# Shaping a minibinder for a TipAS antibiotic-recognition domain

The target is a TipAS antibiotic-recognition domain-containing protein from the Parcubacteria group, and the sequence used may be just one domain of it. The binding site is formed mostly by helices and mixes nonpolar, aromatic and charged side chains.

Target sequence: MEIYTEEAKQRWGHTEAFKQSQERVKQMGKAGLAKVLEEAGALTQEIAAAMKNGLAPKSEEVQKLITRHYDGLRAFYEPNLQMYRGMAKMYVDDPRFKANYENVAVGLAEYMRDGMLHYANTQEANKS

Starting sequence of the 64-residue helical binder: MKFTKNDLLRLAAYAPMSLDEARALVDLMDRHPDITVDELLDVVMEYVVGDAETPEEALRAVRQ

Predicted complex (target, then binder):
Amino acid sequence: MEIYTEEAKQRWGHTEAFKQSQERVKQMGKAGLAKVLEEAGALTQEIAAAMKNGLAPKSEEVQKLITRHYDGLRAFYEPNLQMYRGMAKMYVDDPRFKANYENVAVGLAEYMRDGMLHYANTQEANKS
Amino acid sequence: MKFTKNDLLRLAAYAPMSLDEARALVDLMDRHPDITVDELLDVVMEYVVGDAETPEEALRAVRQ
């Protein structure tokens, strides 16, 4: 049985992505950070709307939104699929991250996880 | 721009900060319900990429 701790999740988040994120936030400044946060919030609302309209997380329309989410991470760091899979699982497994999405729409955390894992699976298959 | 507790948790998901640091900022918001969006952004800059060791220290610096 594998036990996930807050410390283990923090150590993963404190790696190369953490270093890049701090430098990029320093470079973009207060105004840049505010803009990125506003854009991320708007995207979350678009994904929530797709879910409320009955679109599957694996659908082409939702996967376009997930692609924007993945690409948006570059404001902070250069993403990779392993990290993205970990992030997707954290949205469901960590009550604080889960609440972040559930406050937007009930079920959104699991919807995000499913969409992100599908994105990662699809991109992994295309690496051949 | 509106800047909420969800934005702080989203920052932790995107990393530039740990979950513990995001929680400390959320706790700061609870202790200071009068904090403005402008002040909070400055606090984030001071705490995350600046020299402040705690959110409270950052807020004191911002409000000087």

Every structure and outcome here is a computational prediction, and none comes from an assay. Each step mutates the running best and is compared with it.

## Helix 1 and the surface around target Phe76

Problem: What does Tyr14Leu/Leu41Val, in binder helices 1 and 3, do to the starting design?

Solution: The variant underperforms in silico. Originally, binder Tyr14 lies against target Ala40, His69, Leu73 and Phe76, while Leu41 meets target Lys30. Both replacements are smaller, but the variant cannot be placed reliably, so neither can be singled out. The starting design remains the running best.

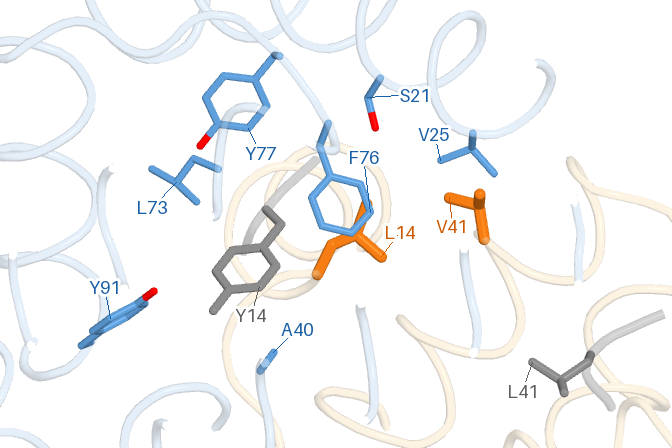
Tyr14Leu/Leu41Val with target Ala40, Leu73 and Phe76, showing old side chains in gray, new ones in orange and target residues in blue. Dashes in these pictures mark polar contacts in a single prediction; the description keeps to bonds found in a majority of the models.

Problem: How does Ala15Met, at the end of helix 1, fare?

Solution: It ranks lower and is dropped. Binder Ala15 makes a backbone hydrogen bond to target Ser21, and the methionine variant has no dependable binding mode. The longer side chain may be hard to accommodate in this setting, directly before a rigid proline.

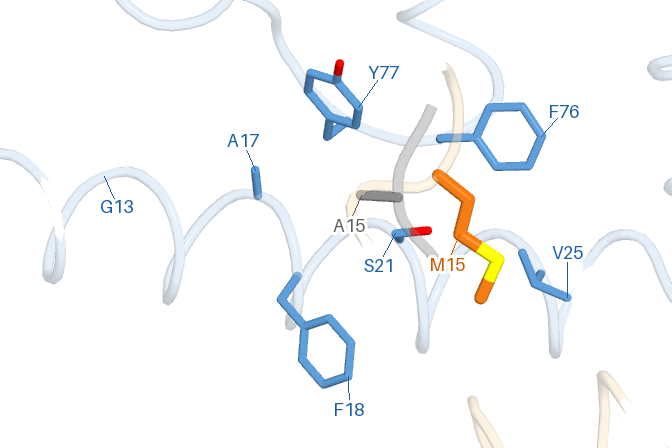
Ala15Met with target Phe18, Ser21 and Phe76.

Problem: What happens with Tyr14Ala alone?

Solution: This mutation is expected to hurt and is not kept. It removes the ring that reaches target Ala40, His69, Leu73 and Phe76, and the binder's placement becomes uncertain. The starting design, with its particular set of other contacts, seems to lean on that ring.

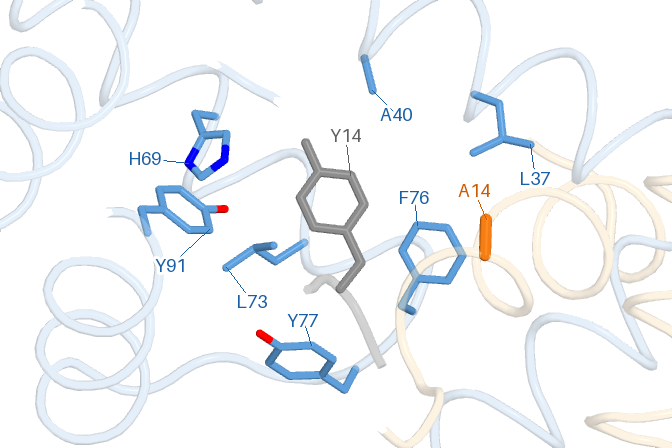
Tyr14Ala laid onto the earlier design's pose, with target Ala40, His69, Leu73 and Phe76.

## Helix 2 and the turn leading into it

Problem: What is the effect of Arg23Phe in helix 2?

Solution: The variant is predicted to bind better and becomes the running best. Binder Arg23 holds a positive charge close to target Arg96, whereas Phe23 rests against that residue. Trading repulsion for a ring that suits an arginine neighbor probably explains the gain, which comes even though binder Ala13 loses touch with target Tyr91.

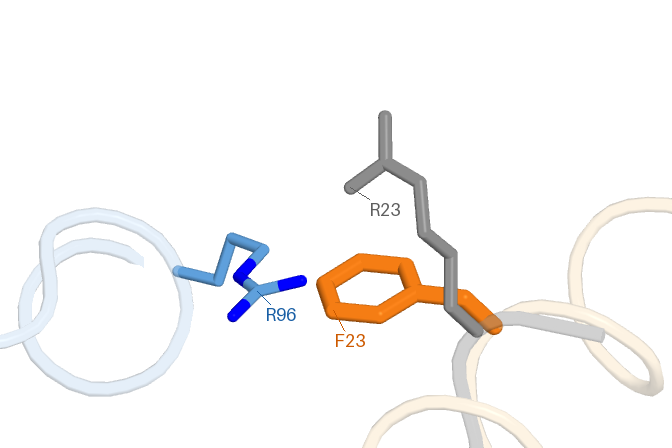
Arg23Phe with target Arg96.

Problem: How does the design respond to Ala15Ile?

Solution: It ranks far lower, and Ala15 stays. In the running best this alanine touches target Ala17, but with isoleucine no trustworthy arrangement emerges. Isoleucine branches close to the backbone and may crowd the end of the helix.

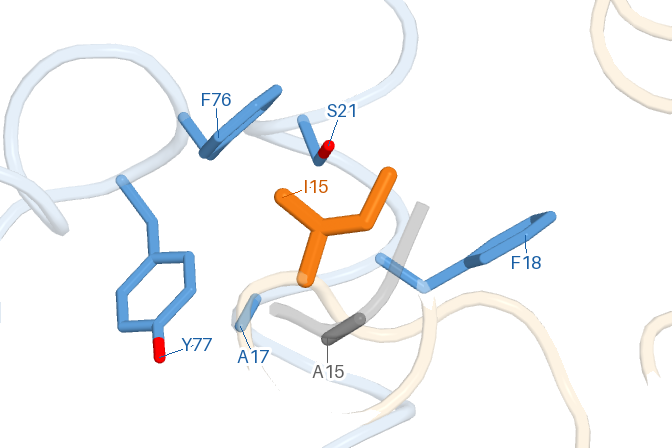
Ala15Ile with target Ala17, Ser21 and Phe76.

Problem: What about Ala15Met/Pro16Gly, where helix 1 meets the loop?

Solution: The pair outperforms the running best in silico and is carried forward. Binder Met15 exchanges alanine's contact with target Ala17 for a backbone hydrogen bond to Ser21. It also takes over the Phe76 contact from Pro16, while Gly16 only grazes the target. Elsewhere, binder Arg10 gains target Tyr101.

Glycine may give methionine the room and flexibility it lacked in step 2. However, Phe23 is also new since then, and Pro16Gly is not tested alone.

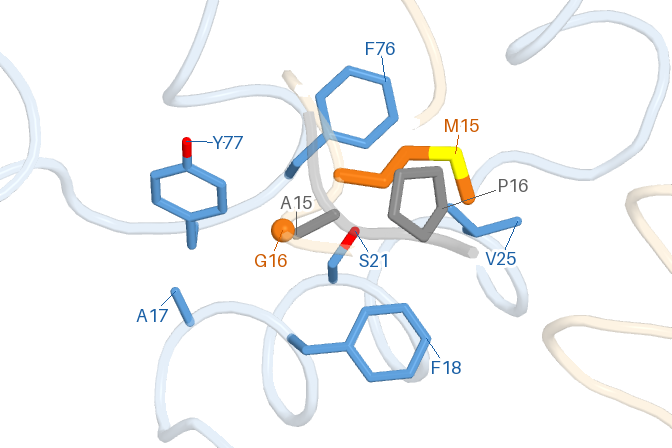
Ala15Met/Pro16Gly with target Ala17, Ser21 and Phe76.

Problem: What does Leu19Arg, in helix 2, change?

Solution: It is expected to help, and it joins the running best. Binder Leu19 sits against target Trp12, Met90 and Phe97. Arg19 keeps the Phe97 contact and forms a salt bridge with Asp94. Arginine probably suits this spot because its carbon stem can cover the aromatic ring while its charged tip reaches the acid.

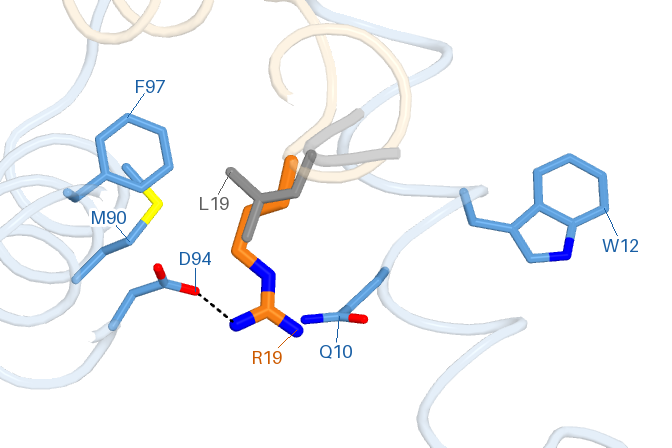
Leu19Arg with target Trp12, Met90, Asp94 and Phe97.

## The faces of the helical bundle

Problem: How does Ala13Thr/Val49Gln, in helices 1 and 3, compare?

Solution: The variant is predicted to bind far worse and is discarded. Binder Thr13 touches target Phe97 just as alanine does. Gln49 gives up valine's contacts with target Val25 and Lys26 for a hydrogen bond to the Gln22 backbone, and binder residues 9 to 11 lose contacts too. Both mutations put polar groups at nonpolar contacts, and either could be responsible.

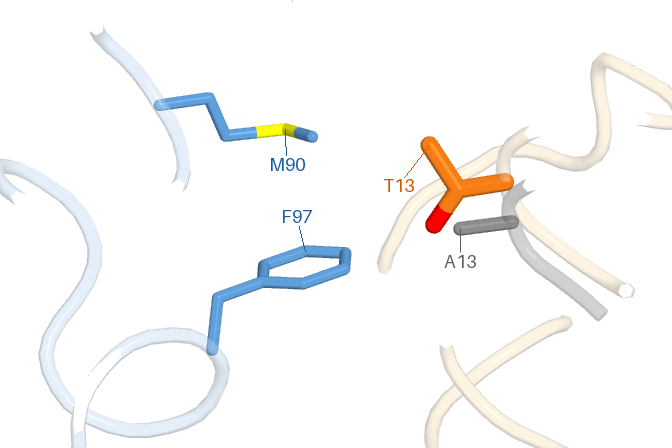
Ala13Thr with target Met90 and Phe97.

Problem: What follows from Leu11Phe/Met17Gly/Met45Ala?

Solution: The combination underperforms by a wide margin in silico and is set aside. In the running best, binder Leu11 in helix 1 meets target Leu37 and Ala40, and Met17 in the loop meets Phe18. Met45 in helix 3 spans target Val25, Gly29, Lys30 and Leu33. The variant has no credible docked structure. Removing the methionines plausibly costs nonpolar coverage, though the bulkier Phe11 may contribute.

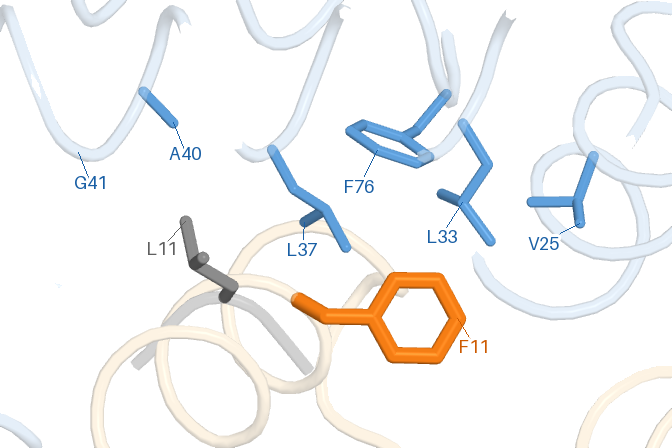
Leu11Phe with target Leu33, Leu37, Ala40 and Phe76.

Problem: Where does Leu9Ile/Arg19Tyr, in helices 1 and 2, rank?

Solution: It ranks far lower, so the running best stands. Binder Ile9 keeps leucine's contacts with target Phe97 and Asn100 but not Arg96. Tyr19 lies against Arg96 and Phe97, with no charge to preserve the salt bridge to Asp94. Hydrogen bonds from binder Asn6 and Arg10 to target Asn100 also vanish. Losing the bridge is a likely cost, consistent with step 7, but the mutations are not separated.

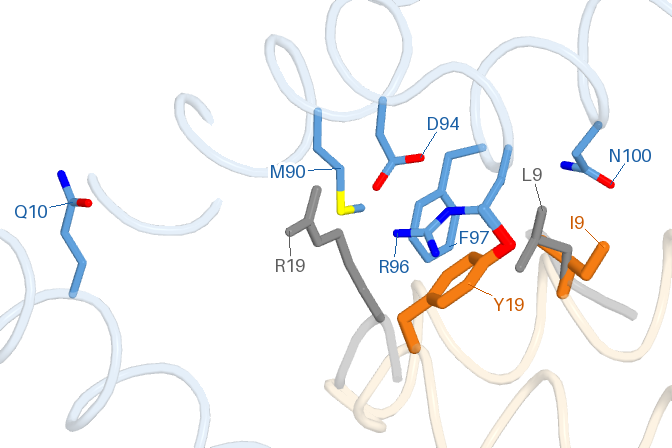
Leu9Ile/Arg19Tyr with target Asp94, Arg96, Phe97 and Asn100.

Problem: What does Phe23Tyr do in helix 2?

Solution: Predicted binding is about the same, and Phe23 is retained. Both rings contact target Arg96 and Phe97, and tyrosine adds a hydrogen bond to Asp94. That bond may merely repay the cost of taking the hydroxyl out of water.

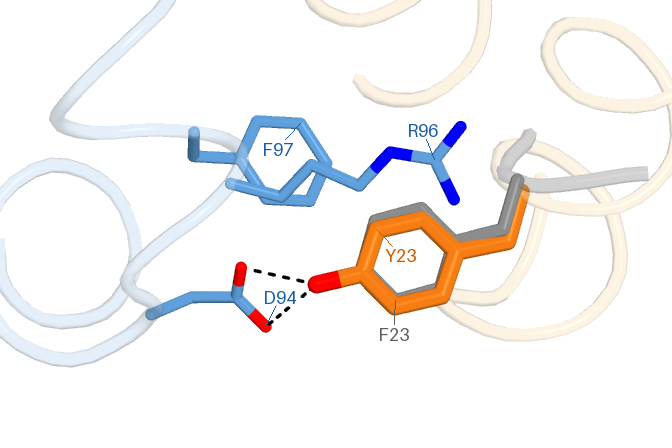
Phe23Tyr with target Asp94, Arg96 and Phe97.

Problem: How does Leu9Val/Leu11Phe/Tyr14Arg, all in helix 1, perform?

Solution: The set is expected to hurt and is not adopted. Binder Val9 keeps target Phe97 but loses Arg96 and Asn100. Phe11 keeps Leu37 and trades Ala40 for Leu33, Val36 and Phe76. Arg14 hydrogen bonds to His69 and stays against Leu73, but lacks tyrosine's contacts with Ala40, Gly72 and Phe76. Binder Ala13 also leaves target Phe97. The wider reach of Phe11 apparently does not offset these changes, whose separate effects are unknown.

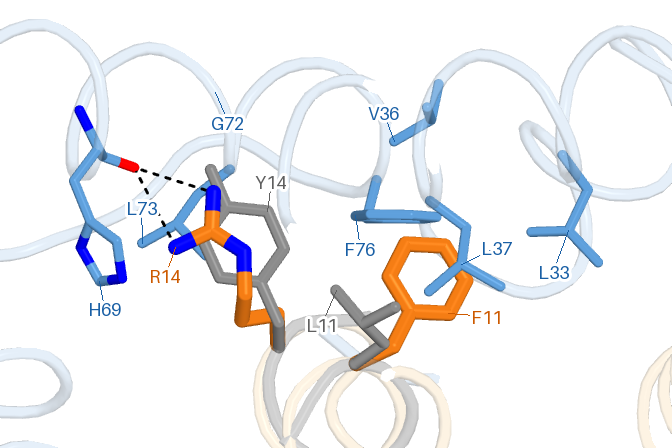
Leu11Phe and Tyr14Arg with target Leu33, Leu37, His69 and Phe76.

## The N-terminus and the side chains of helices 1 and 2

Problem: What comes of Met1Gln/Phe3Ile, in the N-terminal loop, together with Val26Ile in helix 2?

Solution: The variant is predicted to bind worse and is left behind. Binder Met1 touches target Glu38, whereas Gln1 finds no lasting partner. Ile3 meets target Leu37 as phenylalanine does, and residue 26 only brushes Arg96 in either form. Hydrogen bonds to target Asn100 are lost, as is binder Leu9's contact with Arg96. These changes do not point to one mutation.

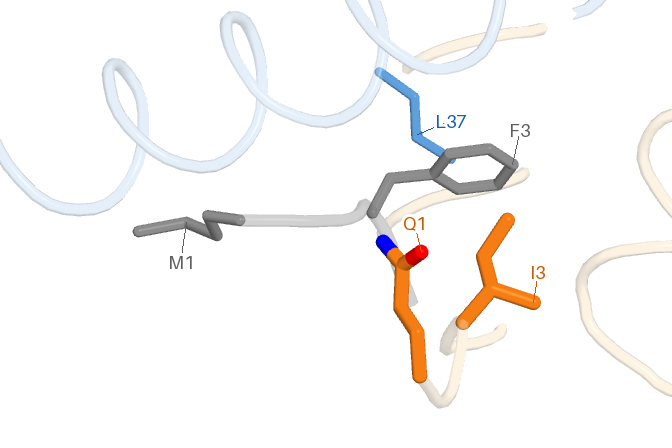
Met1Gln and Phe3Ile with target Leu37, the old binder laid onto the new pose.

Problem: What does Tyr14Ala do in the present running best?

Solution: It ranks about level, and Tyr14 stays. Alanine loses the contacts with target Ala40, His69, Gly72 and Leu73, including the hydrogen bonds to the His69 and Leu73 backbones. It keeps Phe76 and its own backbone hydrogen bond to Tyr77, while binder Leu11 gains Phe76. The contrast with step 3 suggests that the mutations adopted since then hold the binder well enough to make the ring dispensable.

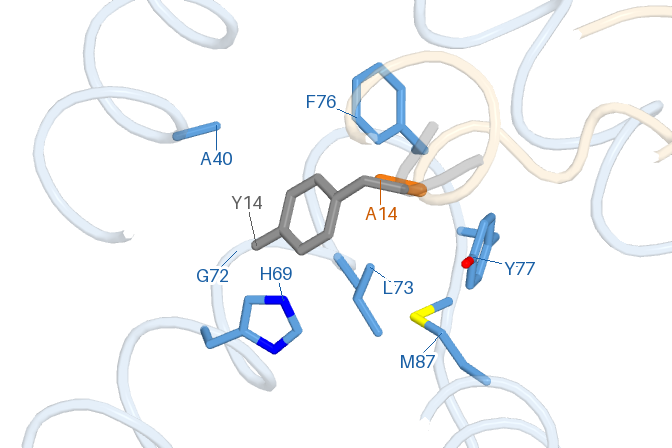
Tyr14Ala with target His69, Leu73, Phe76 and Tyr77.

Problem: How does Ser18Gln/Phe23Asp, in the loop and helix 2, fare?

Solution: The pair underperforms in silico and is dropped. Binder Gln18 loses serine's backbone hydrogen bond to target His14 and only skims that region. Asp23 forms a salt bridge with Arg96 but gives up Phe97, and hydrogen bonds to Asn100 disappear. An exposed charge pair may be worth less than the ring's coverage, although Ser18Gln could also account for the decline.

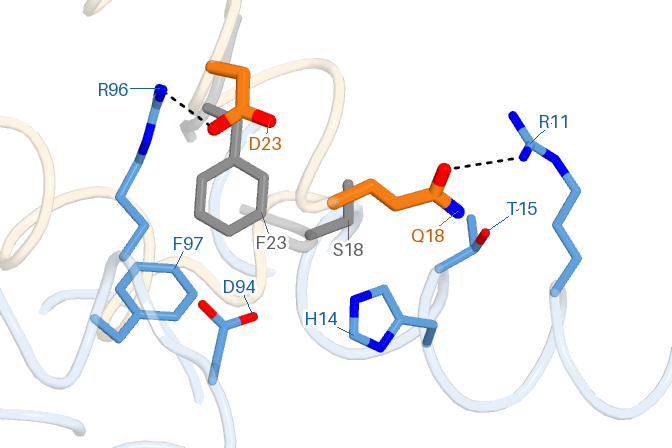
Ser18Gln/Phe23Asp with target His14, Arg96 and Phe97.

Problem: What is the result of Arg10Glu/Tyr14Ala/Glu21Lys, across helices 1 and 2?

Solution: The variant ranks higher and becomes the running best. Binder Glu10 replaces arginine's hydrogen bonds to target Asn100 with bonds to Thr44 and Tyr101. Ala14 again keeps Phe76 and the backbone bond to Tyr77. Lys21 rests against target Phe18, which glutamate scarcely reaches, and binder Asn6 gains Tyr101 and Val104.

Tyr14Ala alone makes little difference, so the gain probably involves one or both charge reversals. Glutamate is well suited to accepting hydrogen bonds from hydroxyls, but no variant isolates its share.

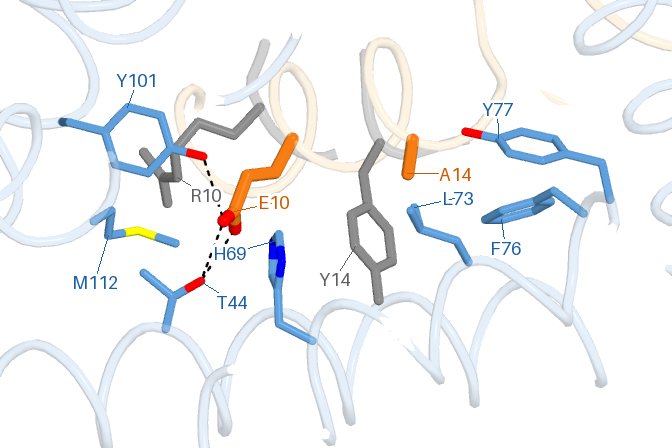
Arg10Glu and Tyr14Ala with target Thr44, Phe76, Tyr77 and Tyr101.

Problem: What does Phe23His do in helix 2?

Solution: It is predicted to bind far worse, so Phe23 remains. Phenylalanine now contacts target Asp94, Arg96 and Phe97. Histidine hydrogen bonds to Asp94 and touches Arg96, but loses Phe97. The binder also shifts, and its Asn6 loses a hydrogen bond to the target Asn100 backbone. Since tyrosine is tolerated here, the likely trouble is histidine's smaller, more polar ring.

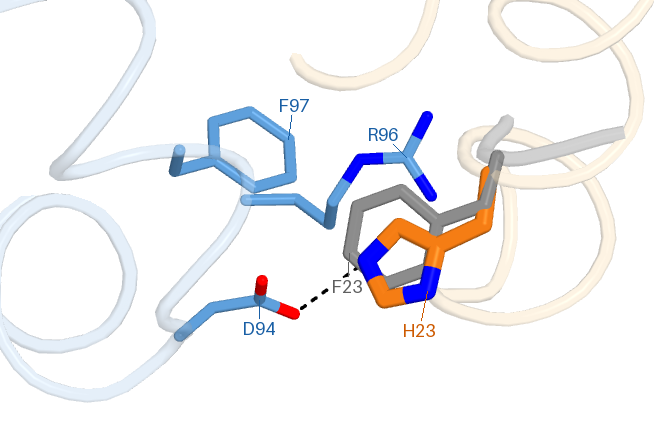
Phe23His with target Asp94, Arg96 and Phe97.

## The whole interface

The overall best design comes from step 16 and carries Arg10Glu/Tyr14Ala/Ala15Met/Pro16Gly/Leu19Arg/Glu21Lys/Arg23Phe. It ranks far higher than the start, and its interface is predicted with confidence.

Final sequence: MKFTKNDLLELAAAMGMSRDKAFALVDLMDRHPDITVDELLDVVMEYVVGDAETPEEALRAVRQ

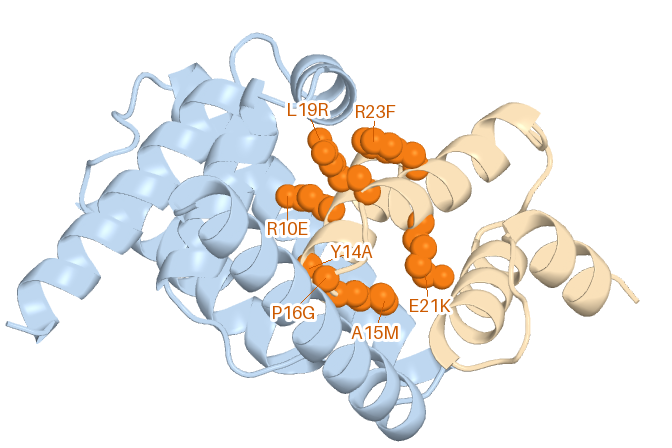
The final complex, with the target in pale blue, the binder in pale orange and side chains that differ from the start as orange spheres.

The clearest predicted preferences concern target Asp94, Arg96 and Phe97. This patch favors arginine at binder position 19, pairing with Asp94, and phenylalanine or tyrosine at 23, covering Arg96 and Phe97. Arginine and histidine at 23 are disfavored, as is aspartate in the one combination tried.

Along helix 1, the predictions favor a design with Glu10 bonding to target Thr44 and Tyr101, and Leu11, Ala14 and Met15 gathered around target Phe76. Met15 is favored only in designs that also have Gly16 and Phe23, and isoleucine at 15 is best avoided. Position 14 can be small once the other contacts are in place.

The modelled interface also rests on nonpolar binder residues: Leu9 and Ala13 against target Phe97, Met17 against Phe18, and Met45 and Val49 around Val25. Variants that shrink these, reshape them or make them polar rank lower, though always with other mutations present. Binder Asp38 and Asp42 pair with target Lys30 but are never varied. Overall, the predictions favor covering the target's nonpolar surface and matching its nearby charges, and they disfavor giving up that coverage for a new polar bond.